Designing a nanobody against a NUDIX domain-containing protein

Target, a NUDIX domain-containing protein or one domain of it: MENNIEVKSSGIAVVLLQKSETGCKVLLLKRNSEVLRGAWCYIGGSIEQGEKAWQAALREIHEETGLEDVVLYTSNKFDQFYSPAENYIYLAPVFVGYVDEKHEVILNEEHSNFKWFSFEEAIETASLPGNDDVLRFIEKHFVQKDPSEYLLIGSKIHQFTNLERT

Starting nanobody: EVQLVESGGGLVQPGGSLRLSCTTSTSLSIFKAVGWYRQAPGKQRELVASINTASIKFYADSMKGRFTISRDNARNTVFLEMNNLTTEDTAVYYCNARLRTGLYGSEHYWGQGTQVTVSS

The target site combines many glutamates (E48, E60, E63, E64, E109, E110) with basic R31 and R59 and a more hydrophobic patch around I12, F81 and Y90. All structures and effects on binding here are a model's predictions, presumably reasonable guesses but not measurements.

Numbering is sequential along each chain, not by an antibody scheme. Replacements are always in the nanobody, and each design is compared with its parent, the best design so far.

1. Q: In CDR3, S106 hydrogen-bonds to target S46 and E48, and H108 to the same E48. What does S106D/H108N do?
A: The predicted effect is negative, and the parent stays. No reliable pose emerges. Aspartate may be repelled by target E48, though this design cannot separate the two replacements.

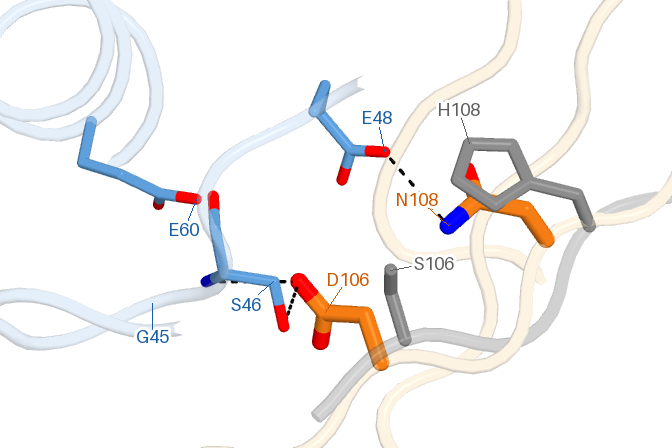
S106D/H108N near target S46, E48 and E60, with old side chains gray, new ones orange and target residues blue. Dashes in these pictures mark polar contacts in a single prediction; only those that persist from model to model count as bonds in the text.

2. Q: S29 in CDR1 grazes target E109, while S106 bonds to target S46 and E48. How does S29R/S106Q fare?
A: It comes out behind in the prediction. Its placement is uncertain, but glutamine may be too long for the space serine occupies.

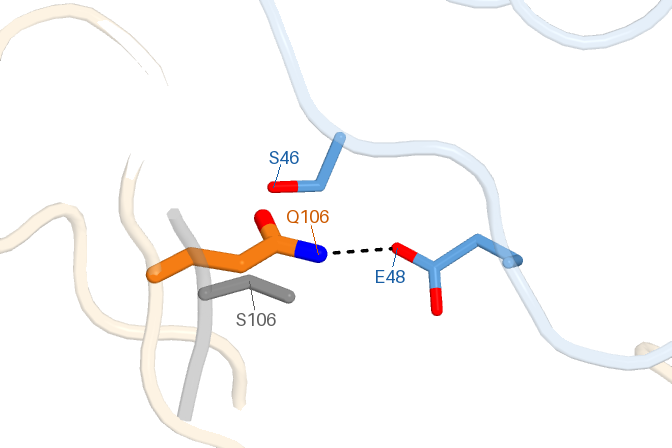
S106Q beside target S46 and E48.

3. Q: K32 in CDR1 forms salt bridges with target E60, E64 and E110. R100 in CDR3 shares the last two and hydrogen-bonds to the target G44 backbone. What follows from K32R/R100Y?
A: A large predicted loss, with no dependable pose. Removing a positive charge from this acidic cluster is a plausible cause, although the bulkier R32 could contribute.

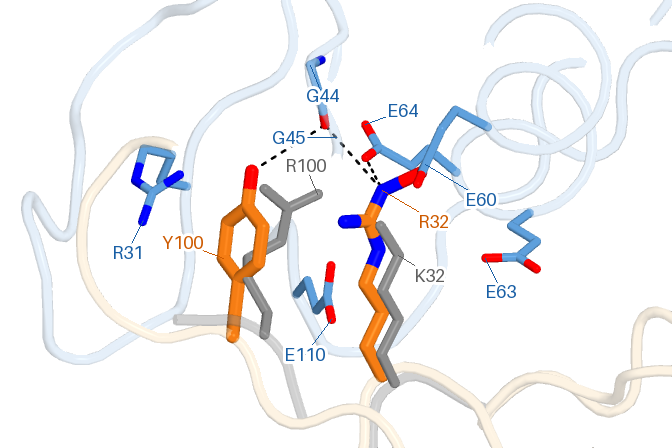
K32R/R100Y among target G44, E60, E64 and E110.

4. Q: T53 in CDR2 rests against target E109 and bonds to its backbone, while the backbone of G102 in CDR3 bonds to target R31. What about T53R/G102V?
A: The modelled interaction gets much weaker, and the nanobody cannot be placed reliably. Valine may restrict a turn that needs glycine's flexibility, or arginine may crowd the target loop.

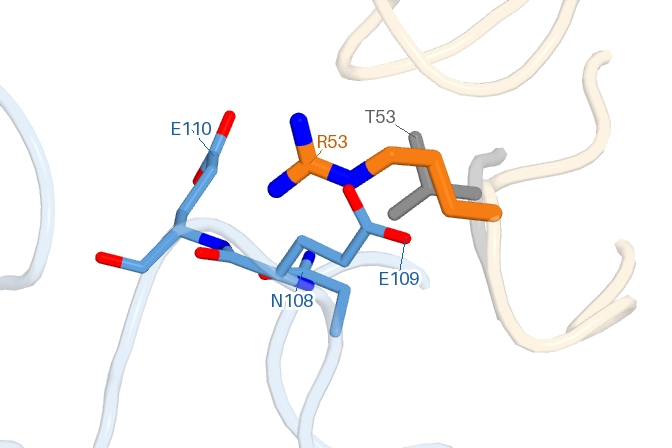
T53R near target N108, E109 and E110.

5. Q: R98 in CDR3 pairs with target E48 and E63, and R100 with target E64 and E110. How does R98K/R100P compare?
A: It falls far behind in the prediction, without a trustworthy pose. Proline removes a charge and constrains the backbone, while lysine may bridge two glutamates less well than arginine.

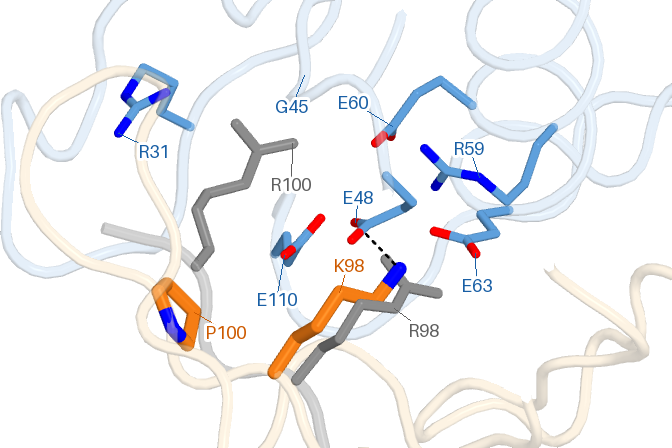
R98K/R100P amid target R31, E48, E63 and E110.

6. Q: G105 in CDR3 brushes target S46, and H108 hydrogen-bonds to target E48. What does G105E/H108N bring?
A: A predicted gain, making this the parent. N108 keeps the bond to target E48, and E105 only skims target S46, Y88 and Y90. These contacts do not clearly explain the gain, but the result points to S106D as the likelier problem in design 1.

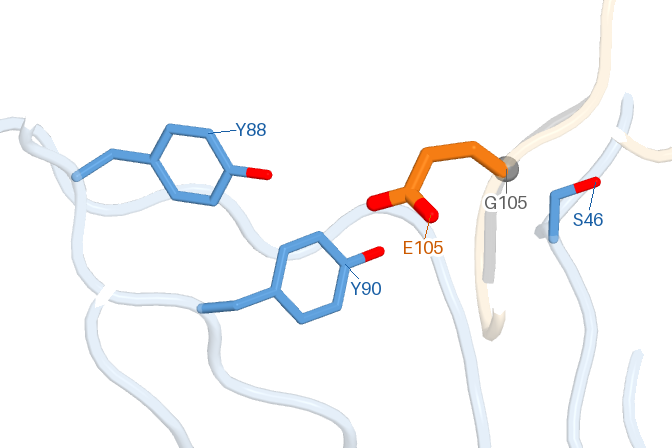
G105E near target S46, Y88 and Y90.

7. Q: R98 bridges target E48 and E63, while L103 in CDR3 now lightly contacts target R31, G44, G45 and L128. What happens with R98L/L103I?
A: The predicted effect is strongly negative, and the pose is unresolved. Leucine cannot form salt bridges, which probably matters more than the altered branching at 103.

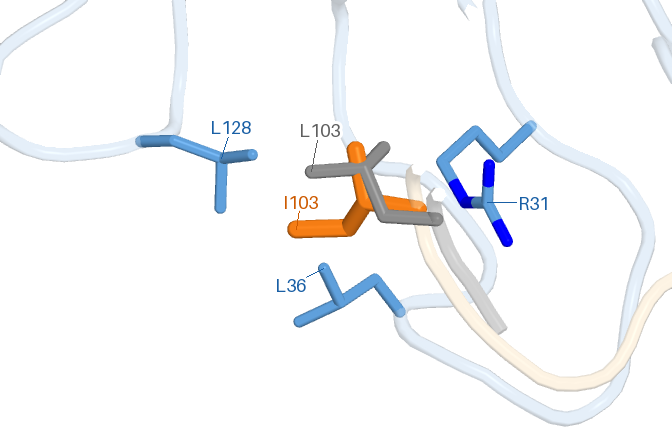
L103I beside target R31, L36 and L128.

8. Q: F58 in CDR2 lies against target R59 and H62, and E105 skims target S46, Y88 and Y90. How does F58A/E105K fare?
A: It comes out ahead in the prediction, and both replacements carry forward. A58 scarcely reaches target H62, while K105 grazes target S46 and E86. Lysine may suit the acidic surroundings, but its contribution is not isolated.

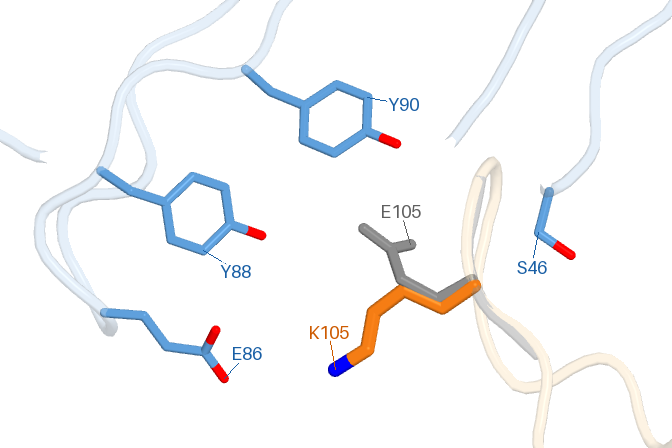
E105K near target S46, E86, Y88 and Y90.

9. Q: T53 bonds to the target E109 backbone, and L103 sits loosely by target R31, G44, G45 and L128. What does T53Y/L103F do?
A: The modelled interaction gets weaker. Y53 meets target L107 and bonds to the target E64 backbone. F103 presses against target R31, L36, C41, Y42 and G44, adding a backbone bond to target G45. However, the pose shifts, breaking K32's salt bridge to target E110 and A54's contact with target N108. Those losses may outweigh the added packing.

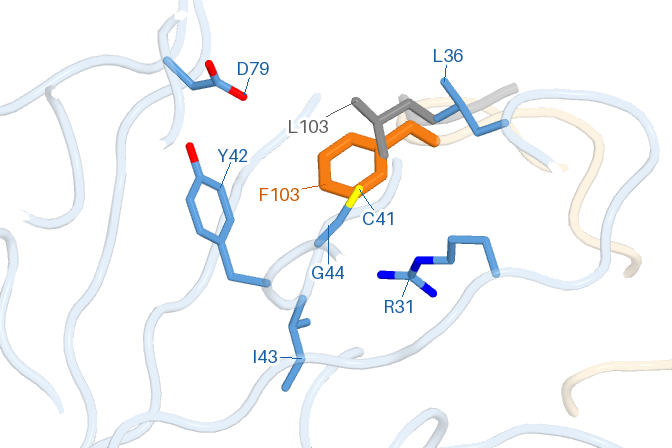
L103F among target R31, L36, C41, Y42 and G44.

10. Q: A58 hardly contacts target H62, whereas R98 pairs with target E48 and E63. What follows from A58S/R98K?
A: A large predicted loss, with no credible pose. Since A58 contacts so little, R98K is the likelier cause, suggesting that arginine's reach and forked tip matter beyond its charge.

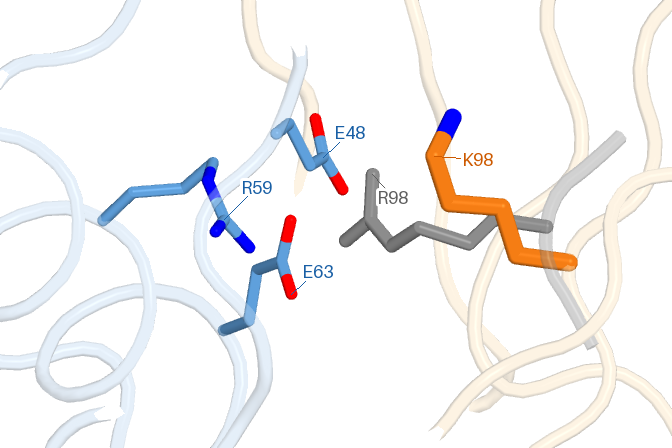
R98K beside target E48, R59 and E63.

11. Q: In CDR2, S55 has no lasting target contact, and A58 just reaches target H62. What about S55D/A58E?
A: The modelled interaction gets stronger, and this becomes the parent. E58 lies against target R59 and H62 and hydrogen-bonds to the histidine, while D55 still lacks a steady partner. E58's contacts plausibly outweigh both its closeness to negative target E63 and the loss of S106's bond to target E48, though D55 could also contribute.

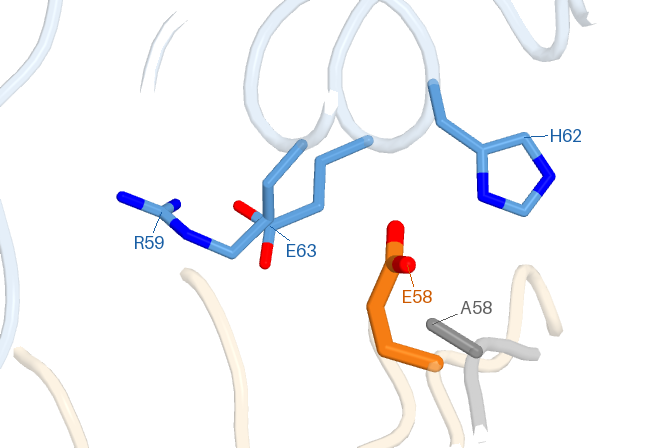
A58E near target R59, H62 and E63.

12. Q: I56 in CDR2 rests on target H62 and E63, and R98 bridges target E48 and E63. How does I56K/R98E compare?
A: It comes out far behind in the prediction and cannot be placed confidently. Reversing the charge at 98 probably turns attraction to two glutamates into repulsion.

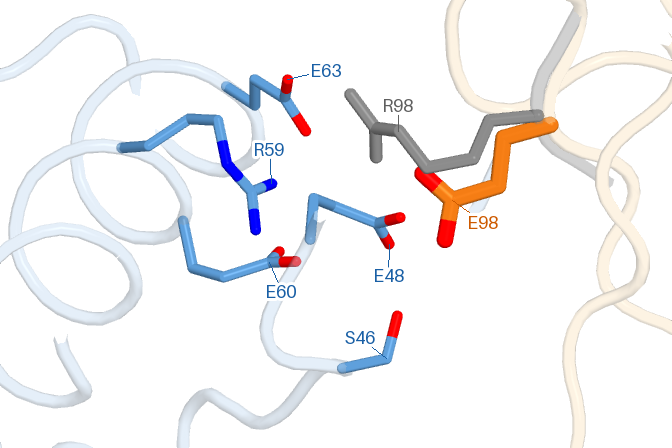
R98E laid onto the parent's pose, near target E48, R59 and E63.

13. Q: R100 pairs with target E64 and E110, and L103 now leans on target L128. What does R100Y/L103Y bring?
A: The predicted effect is strongly negative, leaving no reliable pose. As in design 3, losing R100's salt bridges is a likely cause, and bulk at 103 may add to it.

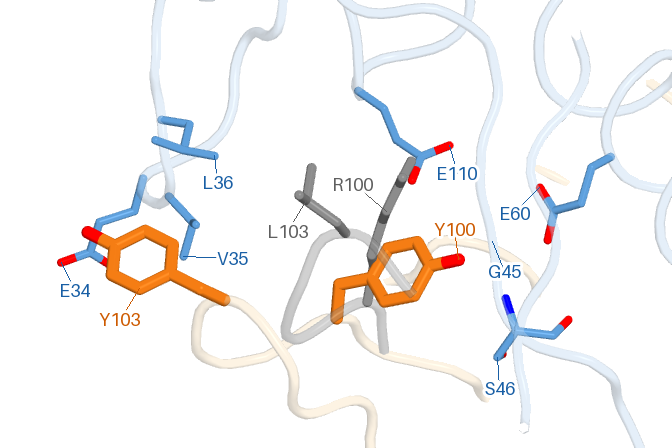
R100Y/L103Y laid onto the parent's pose, near target V35, L36, E60 and E110.

14. Q: T53 bonds to the target E109 backbone, and R100 engages target G44, E64 and E110. What happens with T53V/R100Q?
A: A predicted loss. V53 contacts target H111 but lacks threonine's hydrogen bond. Q100 keeps the bond to the target G44 backbone without the salt bridges, and K32 loses its hold on target E110. Hydrogen bonding alone seems a poor substitute for charge at 100.

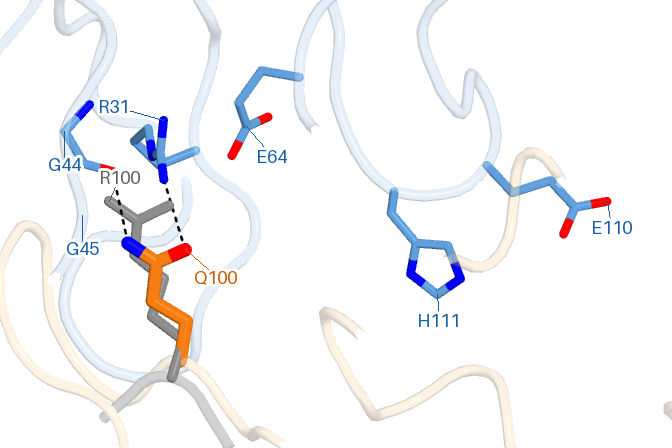
R100Q among target R31, G44, E64 and E110.

15. Q: S29 grazes target E109, and I56 rests on target H62 and E63. What does S29K/I56T do?
A: The prediction is essentially unchanged, so the parent stays. K29 finds no steady partner, and T56 still meets target H62, suggesting some tolerance at both positions.

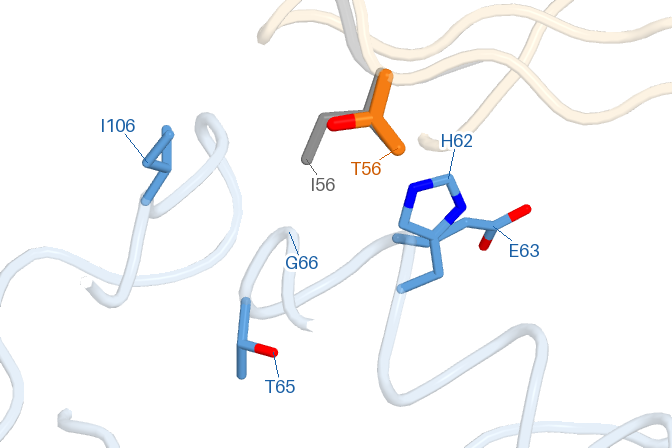
I56T near target H62, E63, G66 and I106.

The best overall is design 11, which differs from the start by S55D/F58E/G105K/H108N. It comes out far ahead of the start in the prediction, with moderate confidence in its modelled interface.

Final nanobody: EVQLVESGGGLVQPGGSLRLSCTTSTSLSIFKAVGWYRQAPGKQRELVASINTADIKEYADSMKGRFTISRDNARNTVFLEMNNLTTEDTAVYYCNARLRTGLYKSENYWGQGTQVTVSS

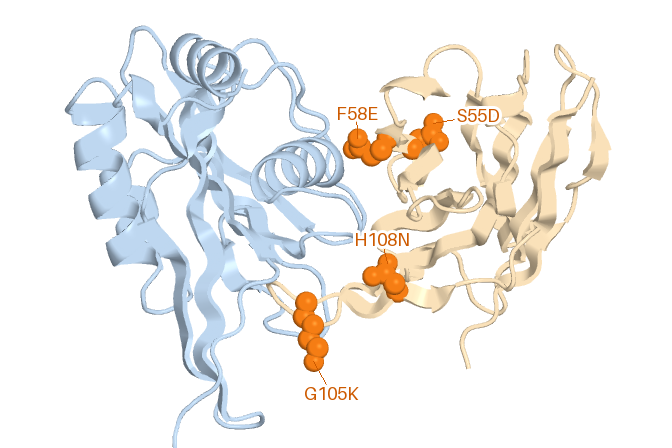
The final complex, with the target pale blue, the nanobody pale orange and side chains that differ from the start as orange spheres.

Against this target, the predictions favor positive side chains placed precisely among the glutamates: K32 facing target E60, E64 and E110, R98 facing target E48 and E63, and R100 facing target E64 and E110. Every design that alters them falls behind, though each carries two replacements. Aromatic Y104 covers the hydrophobic patch and bonds to target D79, but it is never replaced, so its importance is inferred from contacts alone.

Around this core, the predictions favor compact polar side chains at nanobody positions 53, 106 and 108. They also favor designs with E58 beside target R59 and H62, and with K105, which forms a salt bridge with target E86 in the final model. They argue against removing the core's charges, exchanging R98 even for lysine, putting an acid at 106, or adding bulk at 53, 102 and 103.